# Reading mutations in a minibinder against an ankyrin repeat protein

A tryptophan sits in a loop of the target, an ankyrin repeat domain-containing protein from Actinomycetes. It shares the binding site with a tyrosine, a pair of loop aspartates and helices rich in charged side chains. The binder is a helical protein of 75 residues. Everything said here about structures and binding comes from computational prediction, not measurement.

Target sequence: VTSHCRRLALPTVQRADSITPTHRAVEEQNLILLRDLLDAGHDIEDDDGDGWTLLRHAIAVEQDRHRRTGEPAHVDMTAFLLARGADPHRPGPYGTTPLAEAEARGHWLAAELIRAMTHRNSTTAAYPVGR

Starting binder: MRYEGLSREERREEIKRLILEVIPNLSEEQRIALEEIAEVLEPEDVEYILEVAKGAEPEEIMAVLRFTLKRKRRR

In silico complex, binder last:
Amino acid sequence: VTSHCRRLALPTVQRADSITPTHRAVEEQNLILLRDLLDAGHDIEDDDGDGWTLLRHAIAVEQDRHRRTGEPAHVDMTAFLLARGADPHRPGPYGTTPLAEAEARGHWLAAELIRAMTHRNSTTAAYPVGR
Amino acid sequence: MRYEGLSREERREEIKRLILEVIPNLSEEQRIALEEIAEVLEPEDVEYILEVAKGAEPEEIMAVLRFTLKRKRRR
């Protein structure tokens, strides 16, 4: 009897004003919580249904904090997500990539990291392929 | 700084003016997004985004603005 209310509540947790725990951790720049959530099996590619992945969210938060505080841009969340295997190439619903978004926001450190990941993952393996 | 003293409606019109100066040819979908952006964002934030996104393609600029809008609504 007591558990049927929980089933009804689960559908209502998807309210439009809800944010997933991983996106909340990114919004609050709580890197330890983000790590713990990913270790617990939360999806590193959580895109909130519309391409707003954790990686893009991190880039936005990091640049916004730099703008608001004047502190040098931090890149720790972006770097952590990339190190954990976040896809640096996943296009959003408008065709934009994480690199394009980092550049458009002026987050040059994130852009540098994404370029470095792209370079290492594409065609620059240990030997030349010859072209 | 130039936006202190503006009414909410004046701020909305200023946001639209700022964006249209950079992206004069919006699609219908982008025009709808512009109304939402102007309703929620502040002109100071839009001005900053447009300045740092100088040289980006219109679609990239709109994506940044739309994700910024989403972030503000979730907060």

Each mutant is made from the baseline, the best design so far, and compared with it.

## 1. Y48->F

What's the predicted binding verdict on Y48->F? Unfavorable: much weaker binding. In the binder's third helix, Y48 hydrogen-bonds to the target's Q63 and rests against its R67. Phenylalanine lacks only the hydroxyl, yet the mutant cannot be placed reliably, suggesting that this group helps anchor the starting pose.

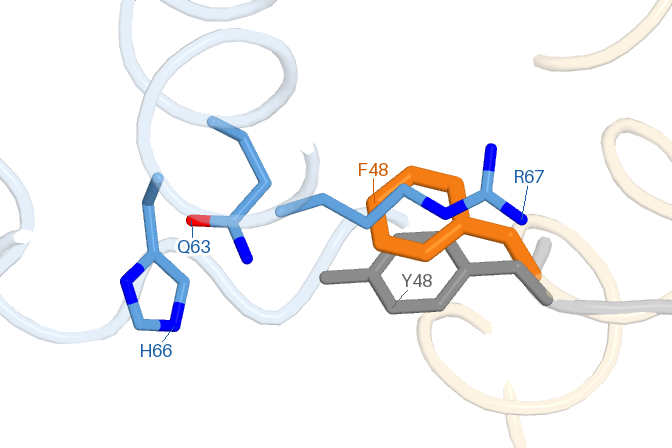
Y48->F on the earlier pose, with the old side chain gray, the new one orange and target Q63, H66 and R67 blue. The close-ups each come from a single predicted structure, whose polar contacts are dashed; some don't hold up in repeat predictions, and the text doesn't count them.

## 2. A63->S

What's the likely effect of A63->S? A predicted gain in binding, making this the baseline. In the binder's fourth helix, alanine touches target T96, whereas serine hydrogen-bonds to the target's tryptophan, W52, and lies against its Y94.

The pose also shifts. Among other changes, binder E59 meets target Y94 and binder E60 bonds to target T96, while binder E44 loses its backbone bond to target R67. The benefit may come from both the small polar group and the repositioning.

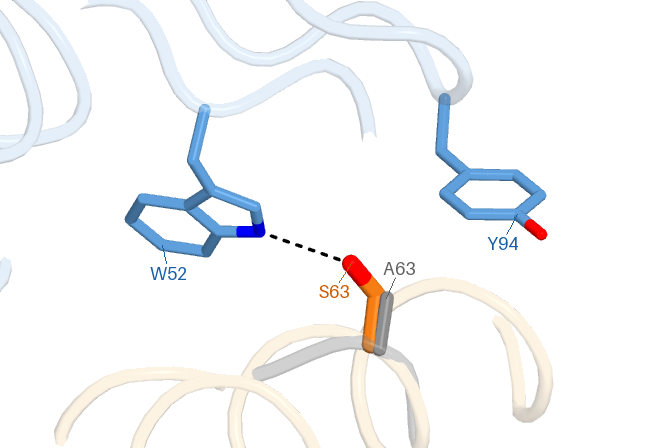
A63->S on the new pose, beside target W52 and Y94.

## 3. R71->V

What's the computed effect of R71->V on binding? Negative, and strongly so. From the fourth helix, binder R71 forms salt bridges with target E27 and D64 and leans on target V61. Short, uncharged valine cannot supply those bridges, which may be why no dependable pose emerges.

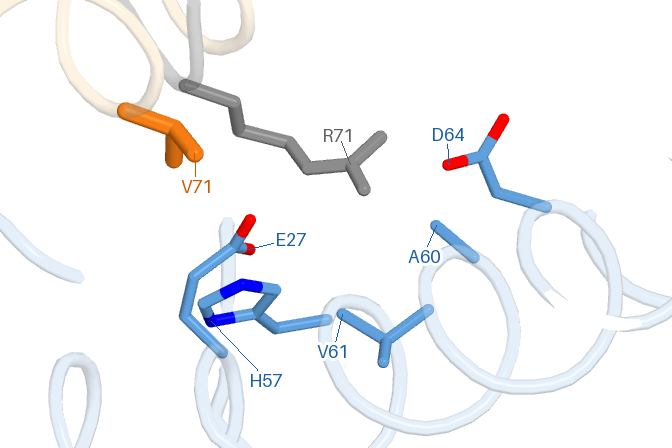
R71->V among target E27, V61 and D64.

## 4. V64->Q

How's predicted binding affected by V64->Q? Positively, and the mutation joins the baseline. Binder V64, in the fourth helix, touches target W52. Glutamine keeps that contact and adds hydrogen bonds to target E101 and R105. Its amide both donates and accepts, which plausibly suits this oppositely charged pair. Binder E60 also gains a salt bridge to target R56, though it now sits near the like-charged E101.

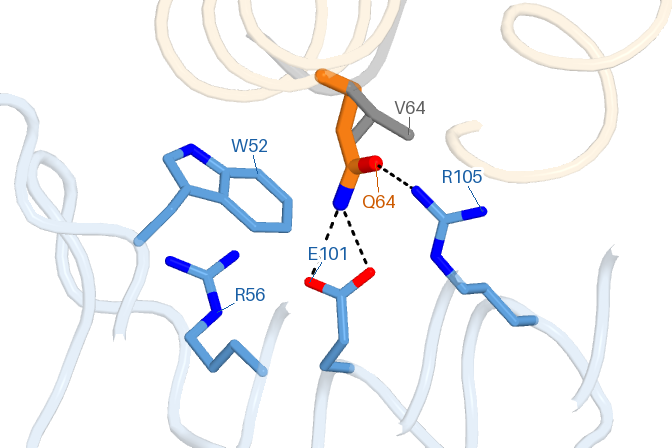
V64->Q with target W52, R56, E101 and R105.

## 5. K70->Y

What's the modelled verdict on K70->Y? Indifferent: no real change in binding, so the baseline keeps lysine. In the fourth helix, binder K70 pairs with the target's loop aspartates, D48 and D50. Tyrosine gives up those salt bridges but hydrogen-bonds to D48 and touches target I19, apparently an even trade.

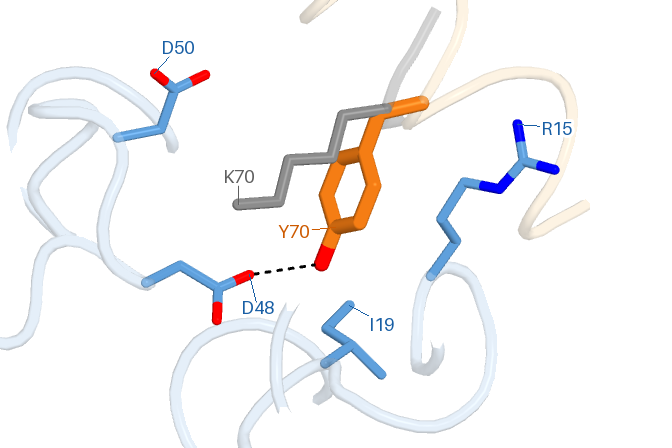
K70->Y near target I19, D48 and D50.

## 6. Y48->D

What's the likely effect of Y48->D? A predicted loss in binding. In this baseline, binder Y48 lies against target R67, and aspartate replaces that packing with a salt bridge. Charged groups are costly to pull away from water, so the pair may be worth less than tyrosine's broad contact.

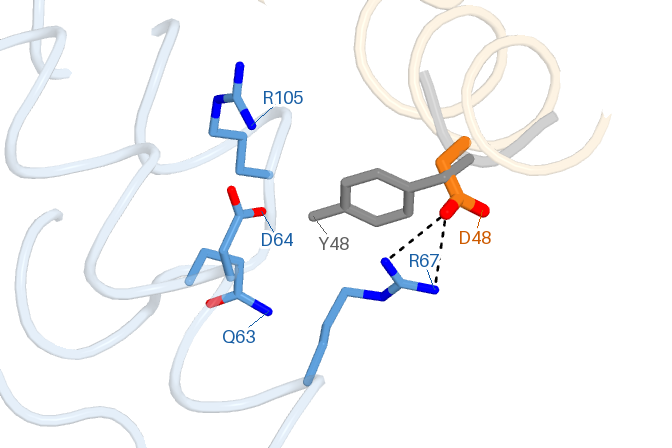
Y48->D beside target Q63, D64 and R67.

## 7. R71->N

What's the expected effect of R71->N on binding? Negative. Asparagine still touches target E27, but loses the contact with target V61 and the salt bridges to target E27 and D64. Taken with valine, this suggests that the position needs length and positive charge.

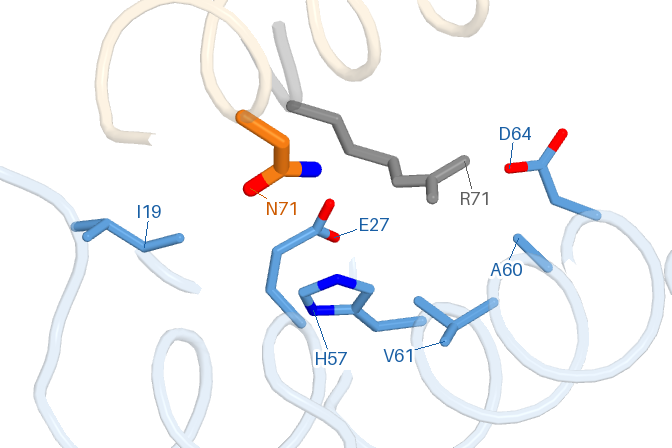
R71->N facing target E27, V61 and D64.

## 8. E59->W

How's computed binding affected by E59->W? Very negatively. Binder E59, in the fourth helix, rests on target Y94, while the mutant has no trustworthy placement. Tryptophan may be too bulky here, but there are no new contacts to confirm that.

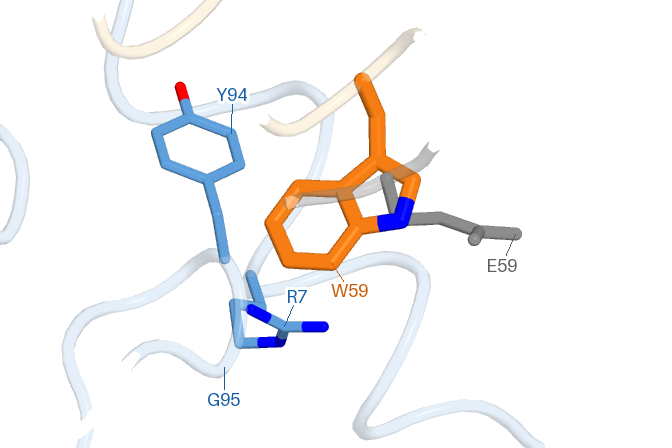
E59->W near target R7, Y94 and G95.

## 9. F67->L

What's the predicted verdict on F67->L? Unfavorable: far weaker binding. Binder F67 projects from the fourth helix against target W52 and H57. Leucine retains only W52, suggesting that a smaller hydrophobic group cannot span both target rings.

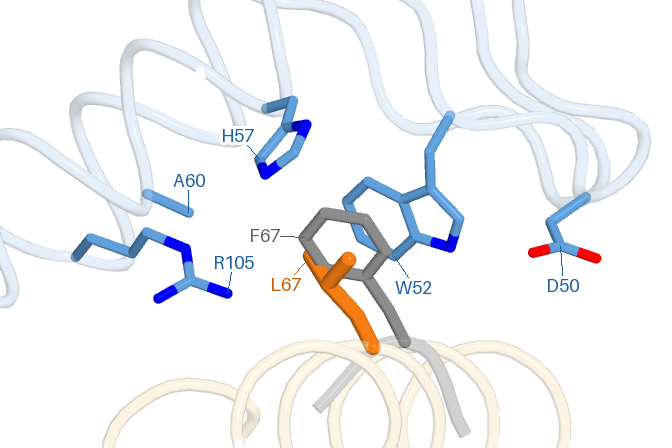
F67->L beside target W52 and H57.

## 10. Q64->I

What's the likely effect of Q64->I? A large loss in modelled binding. Glutamine touches target W52 and hydrogen-bonds to target E101 and R105, but isoleucine only grazes them. The pose shifts, and the losses include binder E60's salt bridge to target R56, although binder R66 gains a bond to target Y94. Like valine, isoleucine seems to lack the polar reach this spot favors.

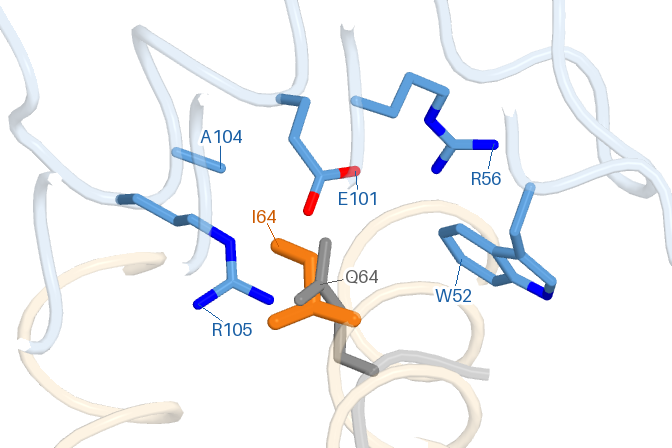
Q64->I among target W52, E101, A104 and R105.

## 11. F67->Y

What's the predicted effect of F67->Y on binding? Negative. Tyrosine preserves the packing against target W52 and H57 and even adds a hydrogen bond to H57, so the contacts do not explain the loss. Burying the hydroxyl may cost more than its bond repays.

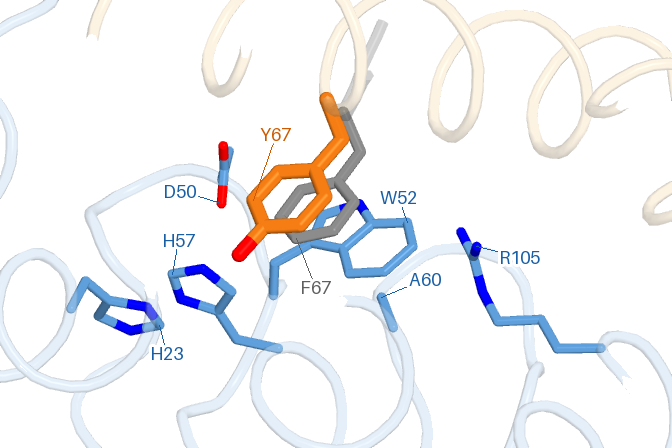
F67->Y with target H23, W52 and H57.

## 12. F67->I

How's modelled binding affected by F67->I? Negatively, by a wide margin. Like leucine, isoleucine keeps target W52 and loses target H57. Binder S63 also loses its hydrogen bond to W52, so phenylalanine may help seat its neighbors.

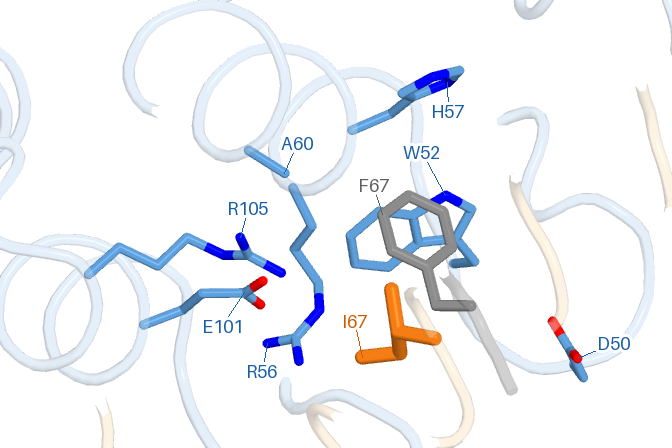
F67->I near target W52, R56 and H57.

## 13. E60->D

What's the computed verdict on E60->D? Unfavorable: much weaker binding. In the fourth helix, binder E60 forms a salt bridge with target R56 and a hydrogen bond with target T96. Aspartate keeps the latter and touches target Y94, but the bridge disappears, as does binder Q64's bond to target E101. With the charge unchanged, the shorter reach is the probable cause.

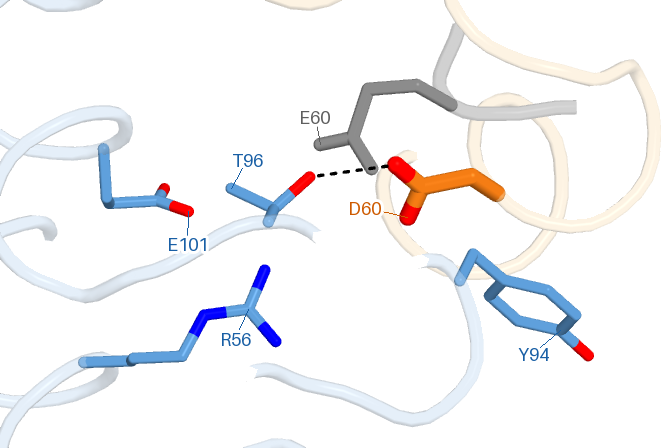
E60->D among target R56, Y94, T96 and E101.

## 14. F67->D

What's the likely effect of F67->D? A steep loss in predicted binding. The ring that meets target W52 and H57 is gone, and the binder's position becomes uncertain. A small charged group probably fares poorly where a broad nonpolar face fits.

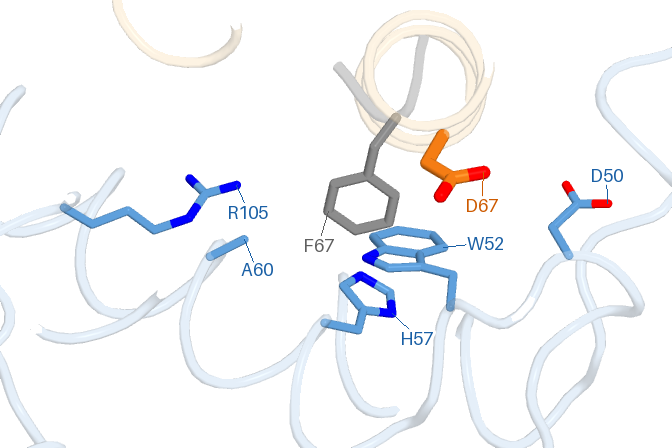
F67->D beside target D50, W52 and H57.

## 15. R74->V

What's the expected effect of R74->V on binding? Positive, and this mutant becomes the baseline. At the end of the fourth helix, binder R74 touches target I19 and forms a salt bridge with target D48. Valine gives up the bridge and nestles against target I19 and E27, while binder R75 also comes to rest on E27. Compact packing appears to be worth more here than the charge pair.

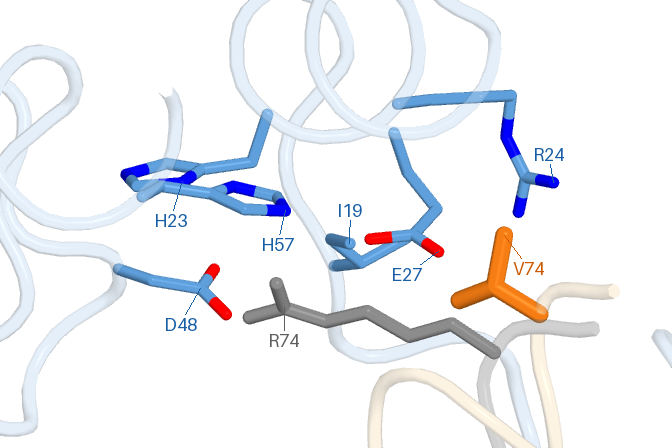
R74->V with target I19, E27 and D48.

## 16. F67->I

How's predicted binding affected by F67->I with binder V74 in place? Very negatively. Contact with target H57 is again lost. Isoleucine still touches target W52, but binder S63 and Q64 both lose their hold on it, supporting the idea that phenylalanine organizes this patch.

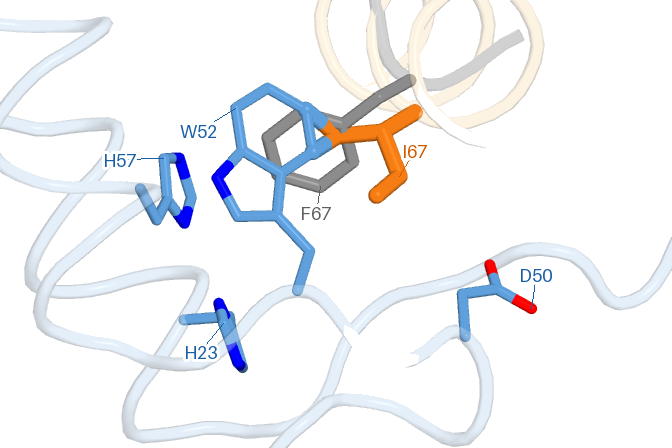
F67->I near target H23, D50, W52 and H57.

## 17. Y48->D

What's the modelled verdict on Y48->D in this baseline? Unfavorable: weaker binding. Aspartate touches target R67, as tyrosine does, and adds a salt bridge, while binder V74 loses contact with target E27. Again, complementary charge seems an incomplete substitute for tyrosine.

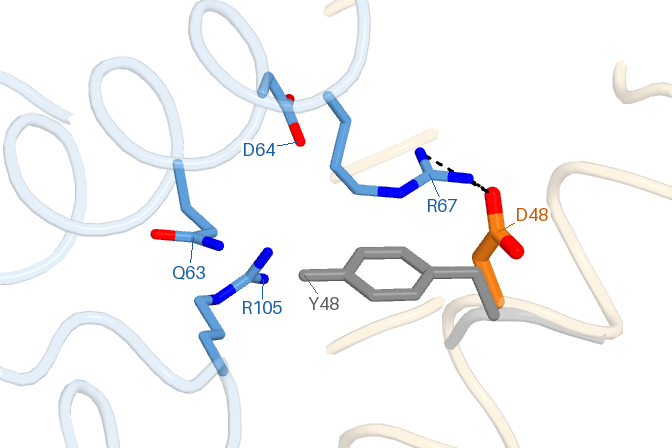
Y48->D with target Q63, D64, R67 and R105.

## What does this target want from a binder?

The best design combines A63->S, V64->Q and R74->V, and its predicted binding is far better than that of the starting design.

Final binder: MRYEGLSREERREEIKRLILEVIPNLSEEQRIALEEIAEVLEPEDVEYILEVAKGAEPEEIMSQLRFTLKRKRVR

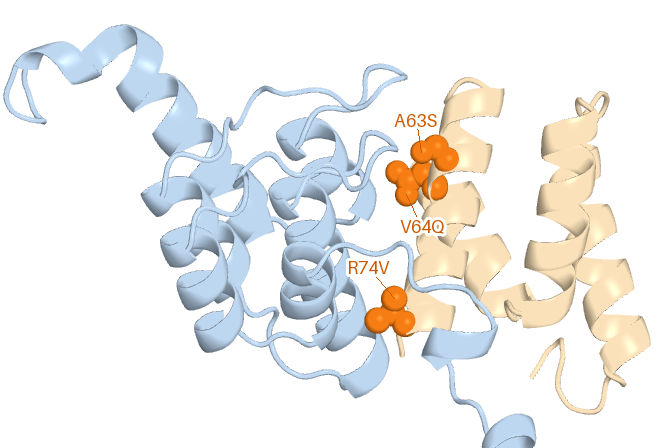
The final complex, with the target pale blue, the binder pale orange and side chains that differ from the start as orange spheres.

The predictions favor an interface carried mainly by the binder's fourth helix, with three residues gathered around target W52. Binder S63 offers a small hydroxyl, Q64 an amide that reaches target E101 and R105, and F67 a plain aromatic ring that also meets target H57.

On either side, they favor long charged side chains: binder E60 for target R56, and binder R71 for target E27 and D64. Toward the edges, they prefer a compact valine at binder position 74 and tyrosine at binder position 48, against target R67. Binder position 70 accepts lysine or tyrosine about equally.

The computed results argue against shortening binder E60 or R71, placing a branched hydrophobic residue at 64 or tryptophan at 59, and replacing F67 or Y48, where even adding or removing a hydroxyl is predicted to weaken binding.